The target is acyl carrier protein from Bacteria.

Target sequence: MQVKIRTFITENMNSRYEEADFIDSDNFFELGYVNSLFAMKLVTFIESEFNIELDVEDIDINNFSSVDNIVELINKKKKDN

Starting antibody Fv, heavy chain (HC) and light chain (LC): VH: QVQLVQSGAEVKKPGSSVKVSCKASGGTSDYAYDSWVRQAPGQGLEWMGWISTNTGKTNYAQKFQGRVIITADESSNTAYMELNSLKSEDTAVYYCAKDIFYLTLSGGSLNLDFTTIWGQGTMVTVSS VL: DIVLTQTPLSLPVSLGDQASISCRSSQSLLDKNGNNWLHWYLQKPGQSPKLLIYKASNRESGVPDRFSGSGSGTDFTLKISRVEAEDLGVYFCSQYDFGTKITFGAGTKLELK

Predicted structure:
Amino acid sequence: MQVKIRTFITENMNSRYEEADFIDSDNFFELGYVNSLFAMKLVTFIESEFNIELDVEDIDINNFSSVDNIVELINKKKKDN
Amino acid sequence: QVQLVQSGAEVKKPGSSVKVSCKASGGTSDYAYDSWVRQAPGQGLEWMGWISTNTGKTNYAQKFQGRVIITADESSNTAYMELNSLKSEDTAVYYCAKDIFYLTLSGGSLNLDFTTIWGQGTMVTVSS
Amino acid sequence: DIVLTQTPLSLPVSLGDQASISCRSSQSLLDKNGNNWLHWYLQKPGQSPKLLIYKASNRESGVPDRFSGSGSGTDFTLKISRVEAEDLGVYFCSQYDFGTKITFGAGTKLELK
């Protein structure tokens, strides 16, 4: 799942930063790599790609700010085993 | 700017079915729910259900569960509502509404807002 | 399911009056982010409903500032500071947020005395 998320972020980054590296813990909103239009695309991608439903309380920048945080959110919305 | 245009008025006999269409035009791809709401003559608004434009999942009001089927065709930007086993009390104006959700970034926080666009309504009359 | 109770069901006014319409929810509509997921619509005769106020207090684009929404949790109010002829019709409150079921209040008819 990390690879799909990294690929999506890289494909939707501001073109000024297309050669920029980031690690899974980097906050890509604070780095300025993405904007609010990307945020809605990210929600759409996560729901459709991982077949999960988000609710209003999931829509928090702390859940979407890094690859690690997105992975944690996806795992939370999928049931524990 | 998104506009919703619904199919024309219908007259149906009890026990039959009706399928109303709702075509969206003039819009961009958004995160939305296509809702169906009906209004019997002189009565209030009654939500029937919606379909997610993103996931295709549906949610129906309990009153209509088992009688209503909501579908969407993304290639034609058209949603459909089918109501089965019609009765005289199903005589109403049927509206589609597109509930569009969007995010804004303000002060380091994501804010979830929405707007809604309604179709013109479709009169369905059920009589023998 | 969440039940919305509107009062009054009929509100006769004279033009220029202040009008106040109440909506009470059977459950809190306040989320952890401080948003109240309660909305107000106006339906004029022969027309589709139109959104006036979203998330309790935010006016939709093009809605005159004589309309204001307030309240939190379970108790909400729509006020019209000076009623004009174009404001006549039926007002509905509605509750929903991202991906939930929707409910409507029974409506309040704003009409001339």

Every structure and every change in binding here is computed, by a model that judges predicted interfaces, and none is measured.

Round 1 starts from the sequence above, which is the first parent sequence, and makes two mutations, HC Y31H and HC L110Y. Residues are numbered straight along each chain. Y31 sits in CDR-H1, where it packs against M40, T44 and E47 of the target and hydrogen-bonds to E47. L110 sits in CDR-H3 and packs on the target's I61. One mutation trades a phenol for a smaller imidazole ring; the other puts a bulky ring with a hydroxyl where a greasy side chain was.

Predicted binding is strongly reduced, and the parent sequence stays as it is. The model no longer places either new side chain with confidence, so there are no new contacts to read. A likely reason is that both positions already suit their surroundings in size and polarity, but the pair cannot show which change matters more.

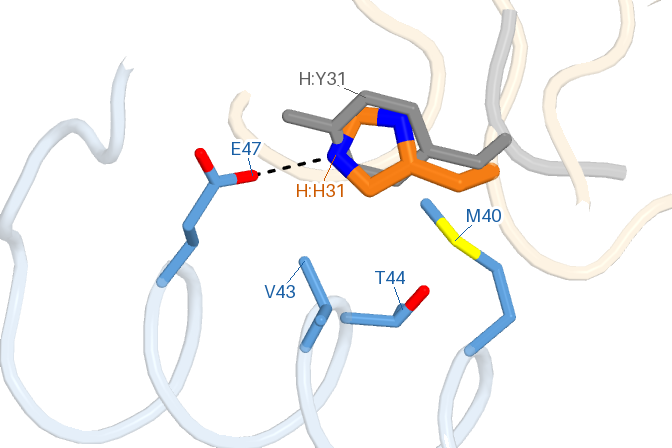
HC Y31H beside target residues M40, V43, T44 and E47, with the old side chain in gray, the new one in orange and the target in blue. The close-ups each come from a single predicted structure, whose polar contacts are dashed; some don't hold up in repeat predictions, and the text doesn't count them.

Round 2 makes a single mutation, LC N33K, in CDR-L1. In the parent sequence N33 only grazes the target's V56 and I59. Lysine is longer than asparagine and carries a positive charge.

This mutation is predicted to improve binding, and LC N33K is carried forward. The side chain of K33 now hydrogen-bonds to the backbone of the target's I59 and forms a salt bridge with D60. Elsewhere, HC L110 gains packing on A39, HC L112 loses its packing on I59, and LC D31 comes close to E57, which has the same charge. The likely gain is the new pairing of opposite charges at D60.

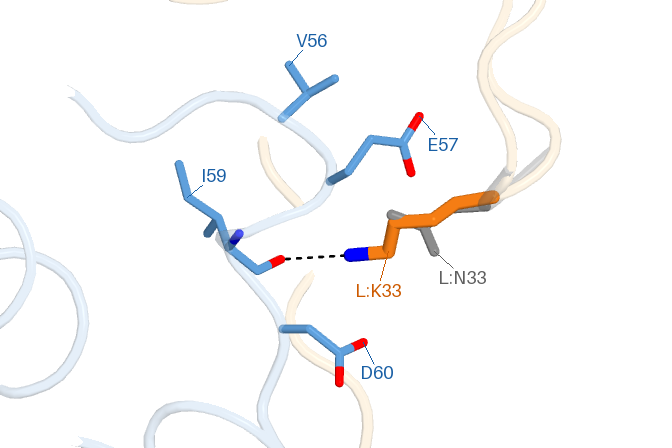
LC N33K beside target residues V56, E57, I59 and D60.

Round 3 combines HC K57R and LC D97R. K57, in CDR-H2, packs on the target's E53 and forms a salt bridge with it. D97, in CDR-L3, packs on V56. The first mutation keeps a positive charge; the second reverses a negative one.

Predicted binding is essentially unchanged, so neither mutation is kept. R57 holds on to E53 and adds hydrogen bonds to N51 and to the backbone of I52. R97 still packs on V56 and forms salt bridges with D55 and E57. LC D31 now packs on V56 and K33 on E57, while LC F98 gives up its packing on L54. The contacts alone don't explain why so many additions bring no predicted gain.

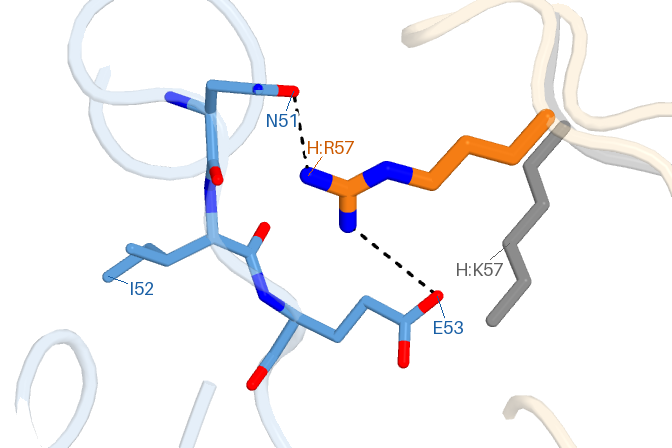
HC K57R beside target residues N51, I52 and E53.

Round 4 pairs HC N54R with HC F101Y. N54, in CDR-H2, packs on the target's T44 and hydrogen-bonds to the backbone of T44 and to E47. F101, in CDR-H3, just reaches M40. Arginine is much larger than asparagine and positively charged, while tyrosine adds a hydroxyl to phenylalanine's ring.

The pair is computed to be strongly unfavorable, and the parent sequence stands. Neither new side chain has a position the model trusts. Arginine's bulk may be hard to fit at position 54, but that is only an inference, since the two mutations are not separated.

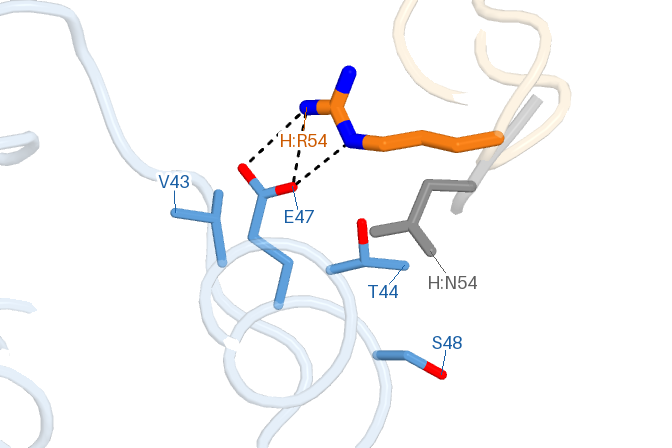
HC N54R beside target residues V43, T44, E47 and S48.

Round 5 joins HC K57R to HC F101Y. As before, K57 packs on the target's E53 and is salt-bridged to it, and F101 lies at the edge of contact with M40.

Predicted binding is improved, and both mutations enter the parent sequence. Yet the listed contacts hardly move: R57 keeps the packing and the salt bridge with E53, and Y101 still only skims M40. Arginine's charge clearly suits an acidic partner, but lysine's does too, so the contacts don't account for the gain, and it can't be assigned to either mutation.

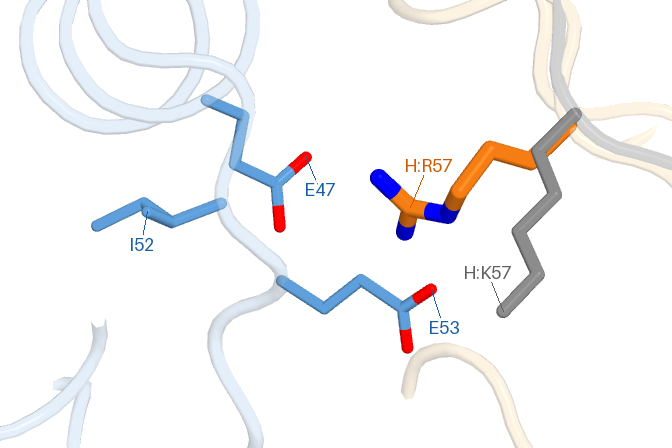
HC K57R beside target residues E47, I52 and E53.

Round 6 tests HC Y31I with HC T104S. Y31 now packs on the target's M40, V43, T44 and E47 and hydrogen-bonds to E47. T104, in CDR-H3, makes slight contact with S36. Isoleucine is greasy but has neither ring nor hydroxyl; serine keeps threonine's hydroxyl and drops a methyl group.

The pair is predicted to impair binding severely, and it is not kept. I31 packs only on V43, and its hydrogen bond to E47 is gone. S104 stays lightly against S36, while HC L103 loses its packing on I59. Isoleucine can't replace the polar part of tyrosine's role next to E47, which is a plausible reason, though T104S may contribute.

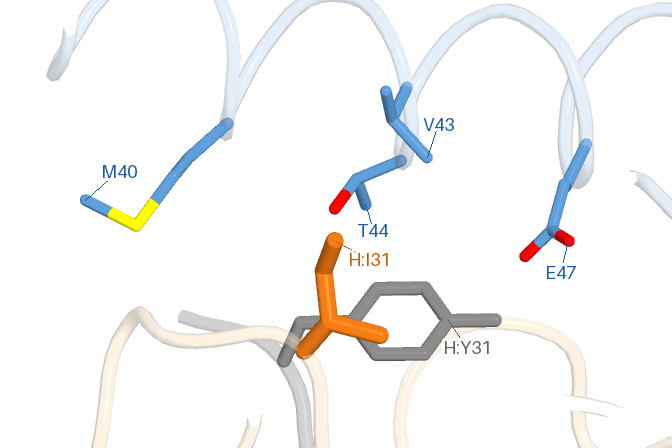
HC Y31I beside target residues M40, V43, T44 and E47.

Round 7 makes one mutation, HC L112F, in CDR-H3. L112 makes only marginal contact with the target's V56. Phenylalanine is also hydrophobic, but it is larger and aromatic.

Predicted binding is greatly diminished, and the parent sequence holds. F112 has no reliably modelled position. Because this mutation stands alone, the loss belongs to it; the likely cause is that the larger ring does not fit where leucine does.

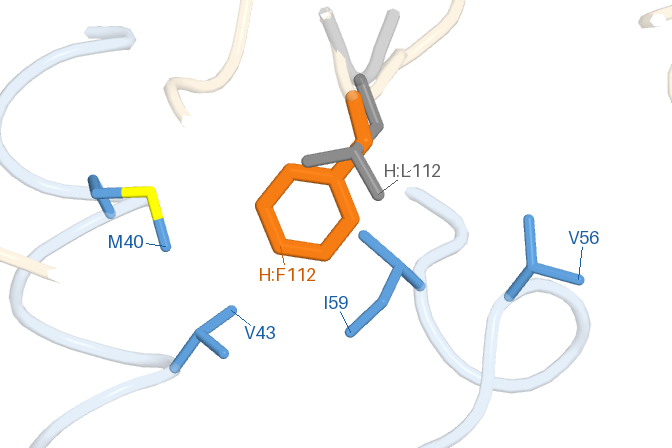
HC L112F beside target residues M40, V43, V56 and I59.

Round 8 brings together HC S52N and LC K32S. S52, in CDR-H2, has no steady contact with the target. K32, in CDR-L1, packs on the target's E57 and hydrogen-bonds to it through its own backbone. The light-chain mutation gives up a long, charged side chain for a short, polar one.

The pair is predicted to boost binding, and both mutations are carried forward. N52 now comes just within reach of E47. S32 keeps the backbone hydrogen bond to E57 and adds another hydrogen bond to the same residue. A small hydroxyl side chain can plausibly serve an acidic neighbor well, but the improvement can't be divided between the two positions.

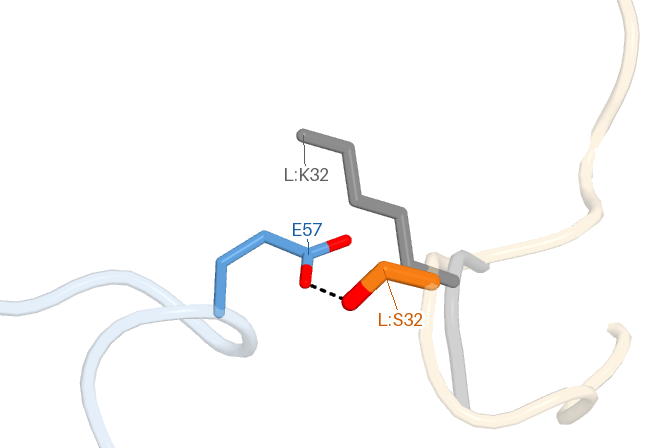
LC K32S beside target residue E57.

Round 9 changes HC N111D, in CDR-H3, and LC N36S, in CDR-L1. Neither asparagine has a steady contact with the target. Aspartate introduces a negative charge, and serine is a smaller polar residue.

Predicted binding is unchanged, and the parent sequence is retained. D111 and S36 of the light chain also lack steady contacts. The one listed shift is that LC D31 no longer sits close to the target's E57. The flat result fits positions that take little direct part in the interface.

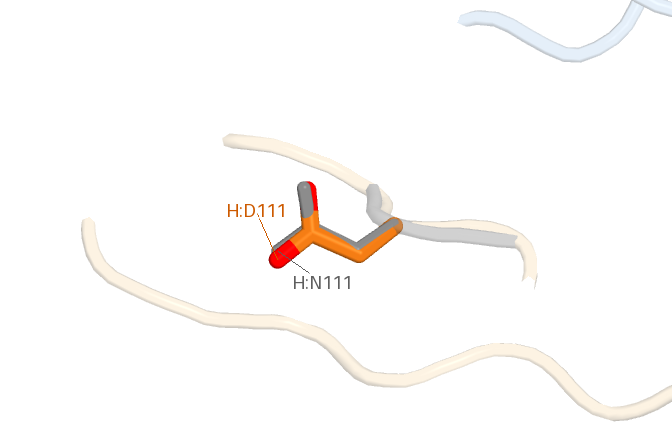
HC N111D, with no target residue close enough to be drawn.

Round 10 makes a single mutation, LC K33T. K33 hydrogen-bonds to the backbone of the target's I59, packs on D60 and forms a salt bridge with D60. Threonine is shorter and uncharged.

Predicted binding is reduced, and K33 stays. T33 has no steady contact with the target. Losing the positive charge opposite D60 is the likely reason, in keeping with what happens when lysine first arrives here.

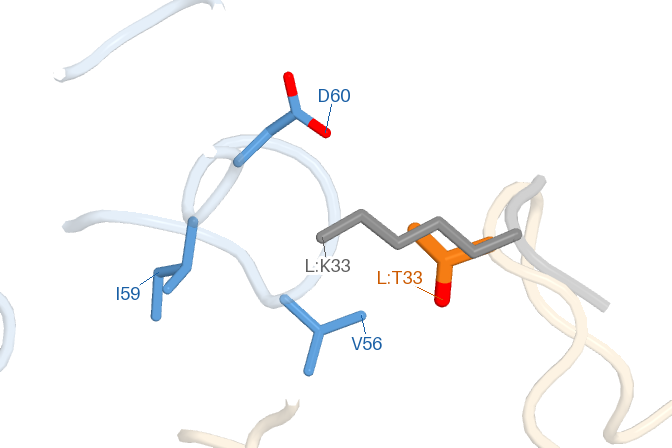
LC K33T beside target residues V56, I59 and D60.

Round 11 pairs HC T53P, in CDR-H2, with LC G99N, in CDR-L3. Neither original residue has a steady contact with the target. Proline stiffens a backbone, while asparagine gives a bare glycine a polar side chain.

The pair is computed to be unfavorable, and the parent sequence is kept. P53 still has no steady contact, but N99 packs on the target's E53 and hydrogen-bonds to the backbone of L54. The contacts therefore don't explain the predicted loss: on paper, the interface has gained.

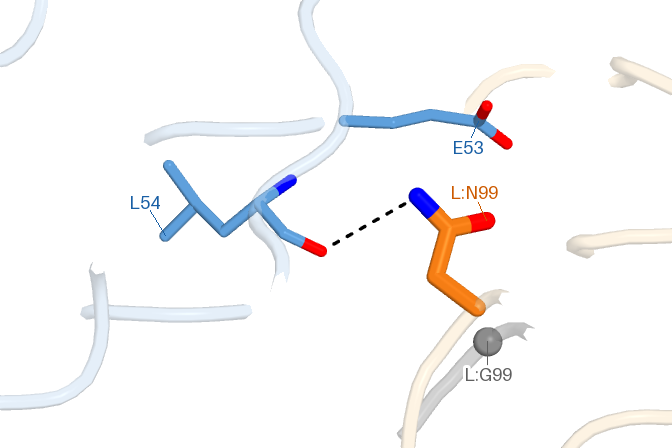
LC G99N beside target residues E53 and L54.

Round 12 pairs HC N54E with HC Y101F. N54 now sits only lightly against the target's T44 and S48, and Y101 against M40. The first mutation adds a negative charge; the second removes the hydroxyl gained earlier.

Predicted binding is unchanged, so neither mutation is adopted. E54 and F101 keep the same light contacts as the residues they replace, which fits the flat result.

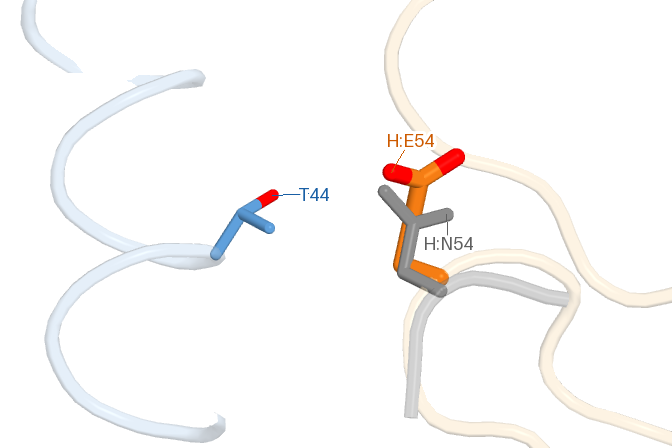
HC N54E beside target residue T44.

Round 13 combines HC L110I with LC D31E. L110 packs on the target's A39, I61 and F64. D31, in CDR-L1, lies close to E57, and the two share a negative charge. Both mutations are conservative: one moves a branch in a greasy side chain, and the other lengthens an acid.

Predicted binding falls sharply, and the parent sequence remains. I110 keeps I61 and F64 but loses A39, and E31 still faces E57 with like charge. HC L105 picks up packing on F29, N35 and S36, while HC L103 loses its backbone hydrogen bond to S36. A different side-chain shape at 110 may disturb the packing, but D31E can't be ruled out as a cause.

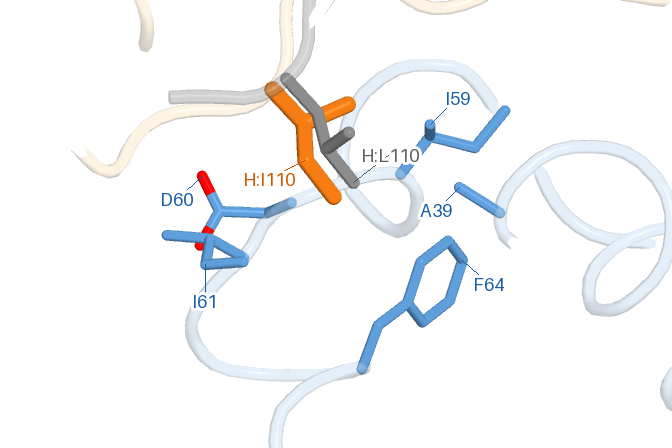
HC L110I beside target residues A39, I59, D60, I61 and F64.

Round 14 makes two neighboring mutations in CDR-H3, HC S109N and HC L110E. S109 lightly meets the target's I61, and L110 packs on A39, I61 and F64. Glutamate brings a negative charge to a hydrophobic position.

The pair is predicted to weaken binding by a large margin, and it is not kept. N109 has no steady contact. E110 still packs on I61 but loses A39 and F64 and lies near D60, another acid. HC T55 gains packing on E47, L105 on S36 and L112 on I59, while L103 again loses its backbone hydrogen bond to S36. Charge in a greasy setting, close to a like charge, is the probable problem.

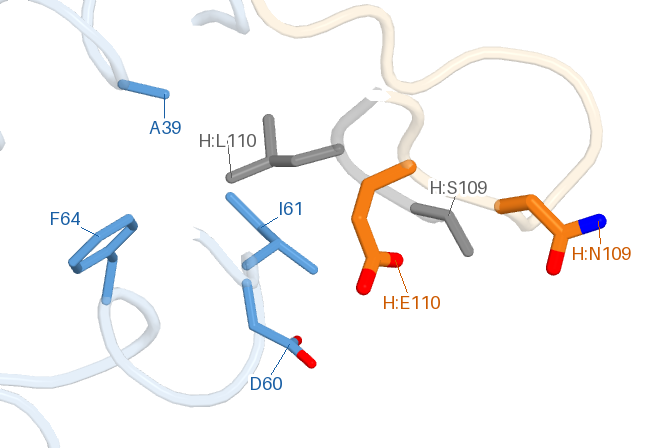
HC L110E and HC S109N beside target residues A39, D60, I61 and F64.

Round 15 pairs HC N52S, in CDR-H2, with HC T104G, in CDR-H3. N52 comes just within reach of the target's E47, and T104 lies lightly against S36. Serine restores the starting residue at 52, and glycine removes the side chain at 104.

Predicted binding is heavily reduced, and the parent sequence stands. S52 has no steady contact, while G104 remains near S36. HC N54 gains hydrogen bonds to E47 and to the backbone of T44, but HC L103 loses its backbone hydrogen bond to S36. Glycine's flexibility may unsettle the loop, though N52S could share the blame.

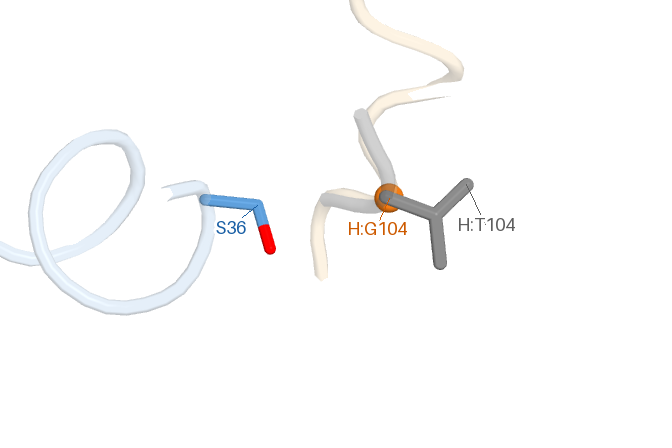
HC T104G beside target residue S36.

The best design overall is therefore the parent sequence left by round 8, carrying HC S52N, HC K57R, HC F101Y, LC K32S and LC N33K. It is predicted to bind far better than the start, and the model has moderate confidence in its interface.

Final sequence: VH: QVQLVQSGAEVKKPGSSVKVSCKASGGTSDYAYDSWVRQAPGQGLEWMGWINTNTGRTNYAQKFQGRVIITADESSNTAYMELNSLKSEDTAVYYCAKDIYYLTLSGGSLNLDFTTIWGQGTMVTVSS VL: DIVLTQTPLSLPVSLGDQASISCRSSQSLLDSKGNNWLHWYLQKPGQSPKLLIYKASNRESGVPDRFSGSGSGTDFTLKISRVEAEDLGVYFCSQYDFGTKITFGAGTKLELK

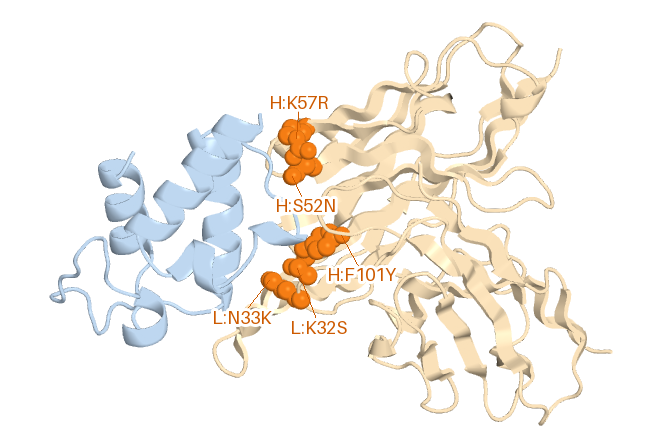
The whole final complex, with the target in pale blue, the binder in pale orange and the side chains that differ from the start as orange spheres.

What this target seems to want is a binder that pairs greasy contacts with well-placed polar and positive groups. The clearest lesson is at LC 33, where single mutations run in both directions: the predictions favor lysine, which reaches the target's D60 and the backbone of I59, over asparagine or threonine. At HC 57 they favor a positive side chain facing E53. Lysine and arginine both make that salt bridge, and any advantage of arginine remains uncertain.

At HC 31 the predictions favor tyrosine, which packs on M40, V43 and T44 and hydrogen-bonds to E47; histidine and isoleucine both accompany large predicted losses, though always alongside another mutation. At HC 110 they favor leucine against A39, I61 and F64. Tyrosine, isoleucine and glutamate all come with large predicted losses there, again only in pairs. At HC 112 the case against phenylalanine is firmer, because it is tested alone. HC L103, LC W37 and LC F98 also make hydrophobic contacts, but they are never mutated, so their importance is inferred from the model alone.

Serine at LC 32, beside E57, and asparagine at HC 52, near E47, arrive together and are best kept together until separated. HC 54 appears to tolerate glutamate, while arginine there is suspect. HC 104 is best left as threonine, since both replacements coincide with large predicted losses. In general, the predictions advise against enlarging or charging the hydrophobic CDR-H3 contacts, and against giving up the positive charge opposite D60. They also warn that added contacts are no guarantee: rounds 3 and 11 both gain some without any predicted improvement.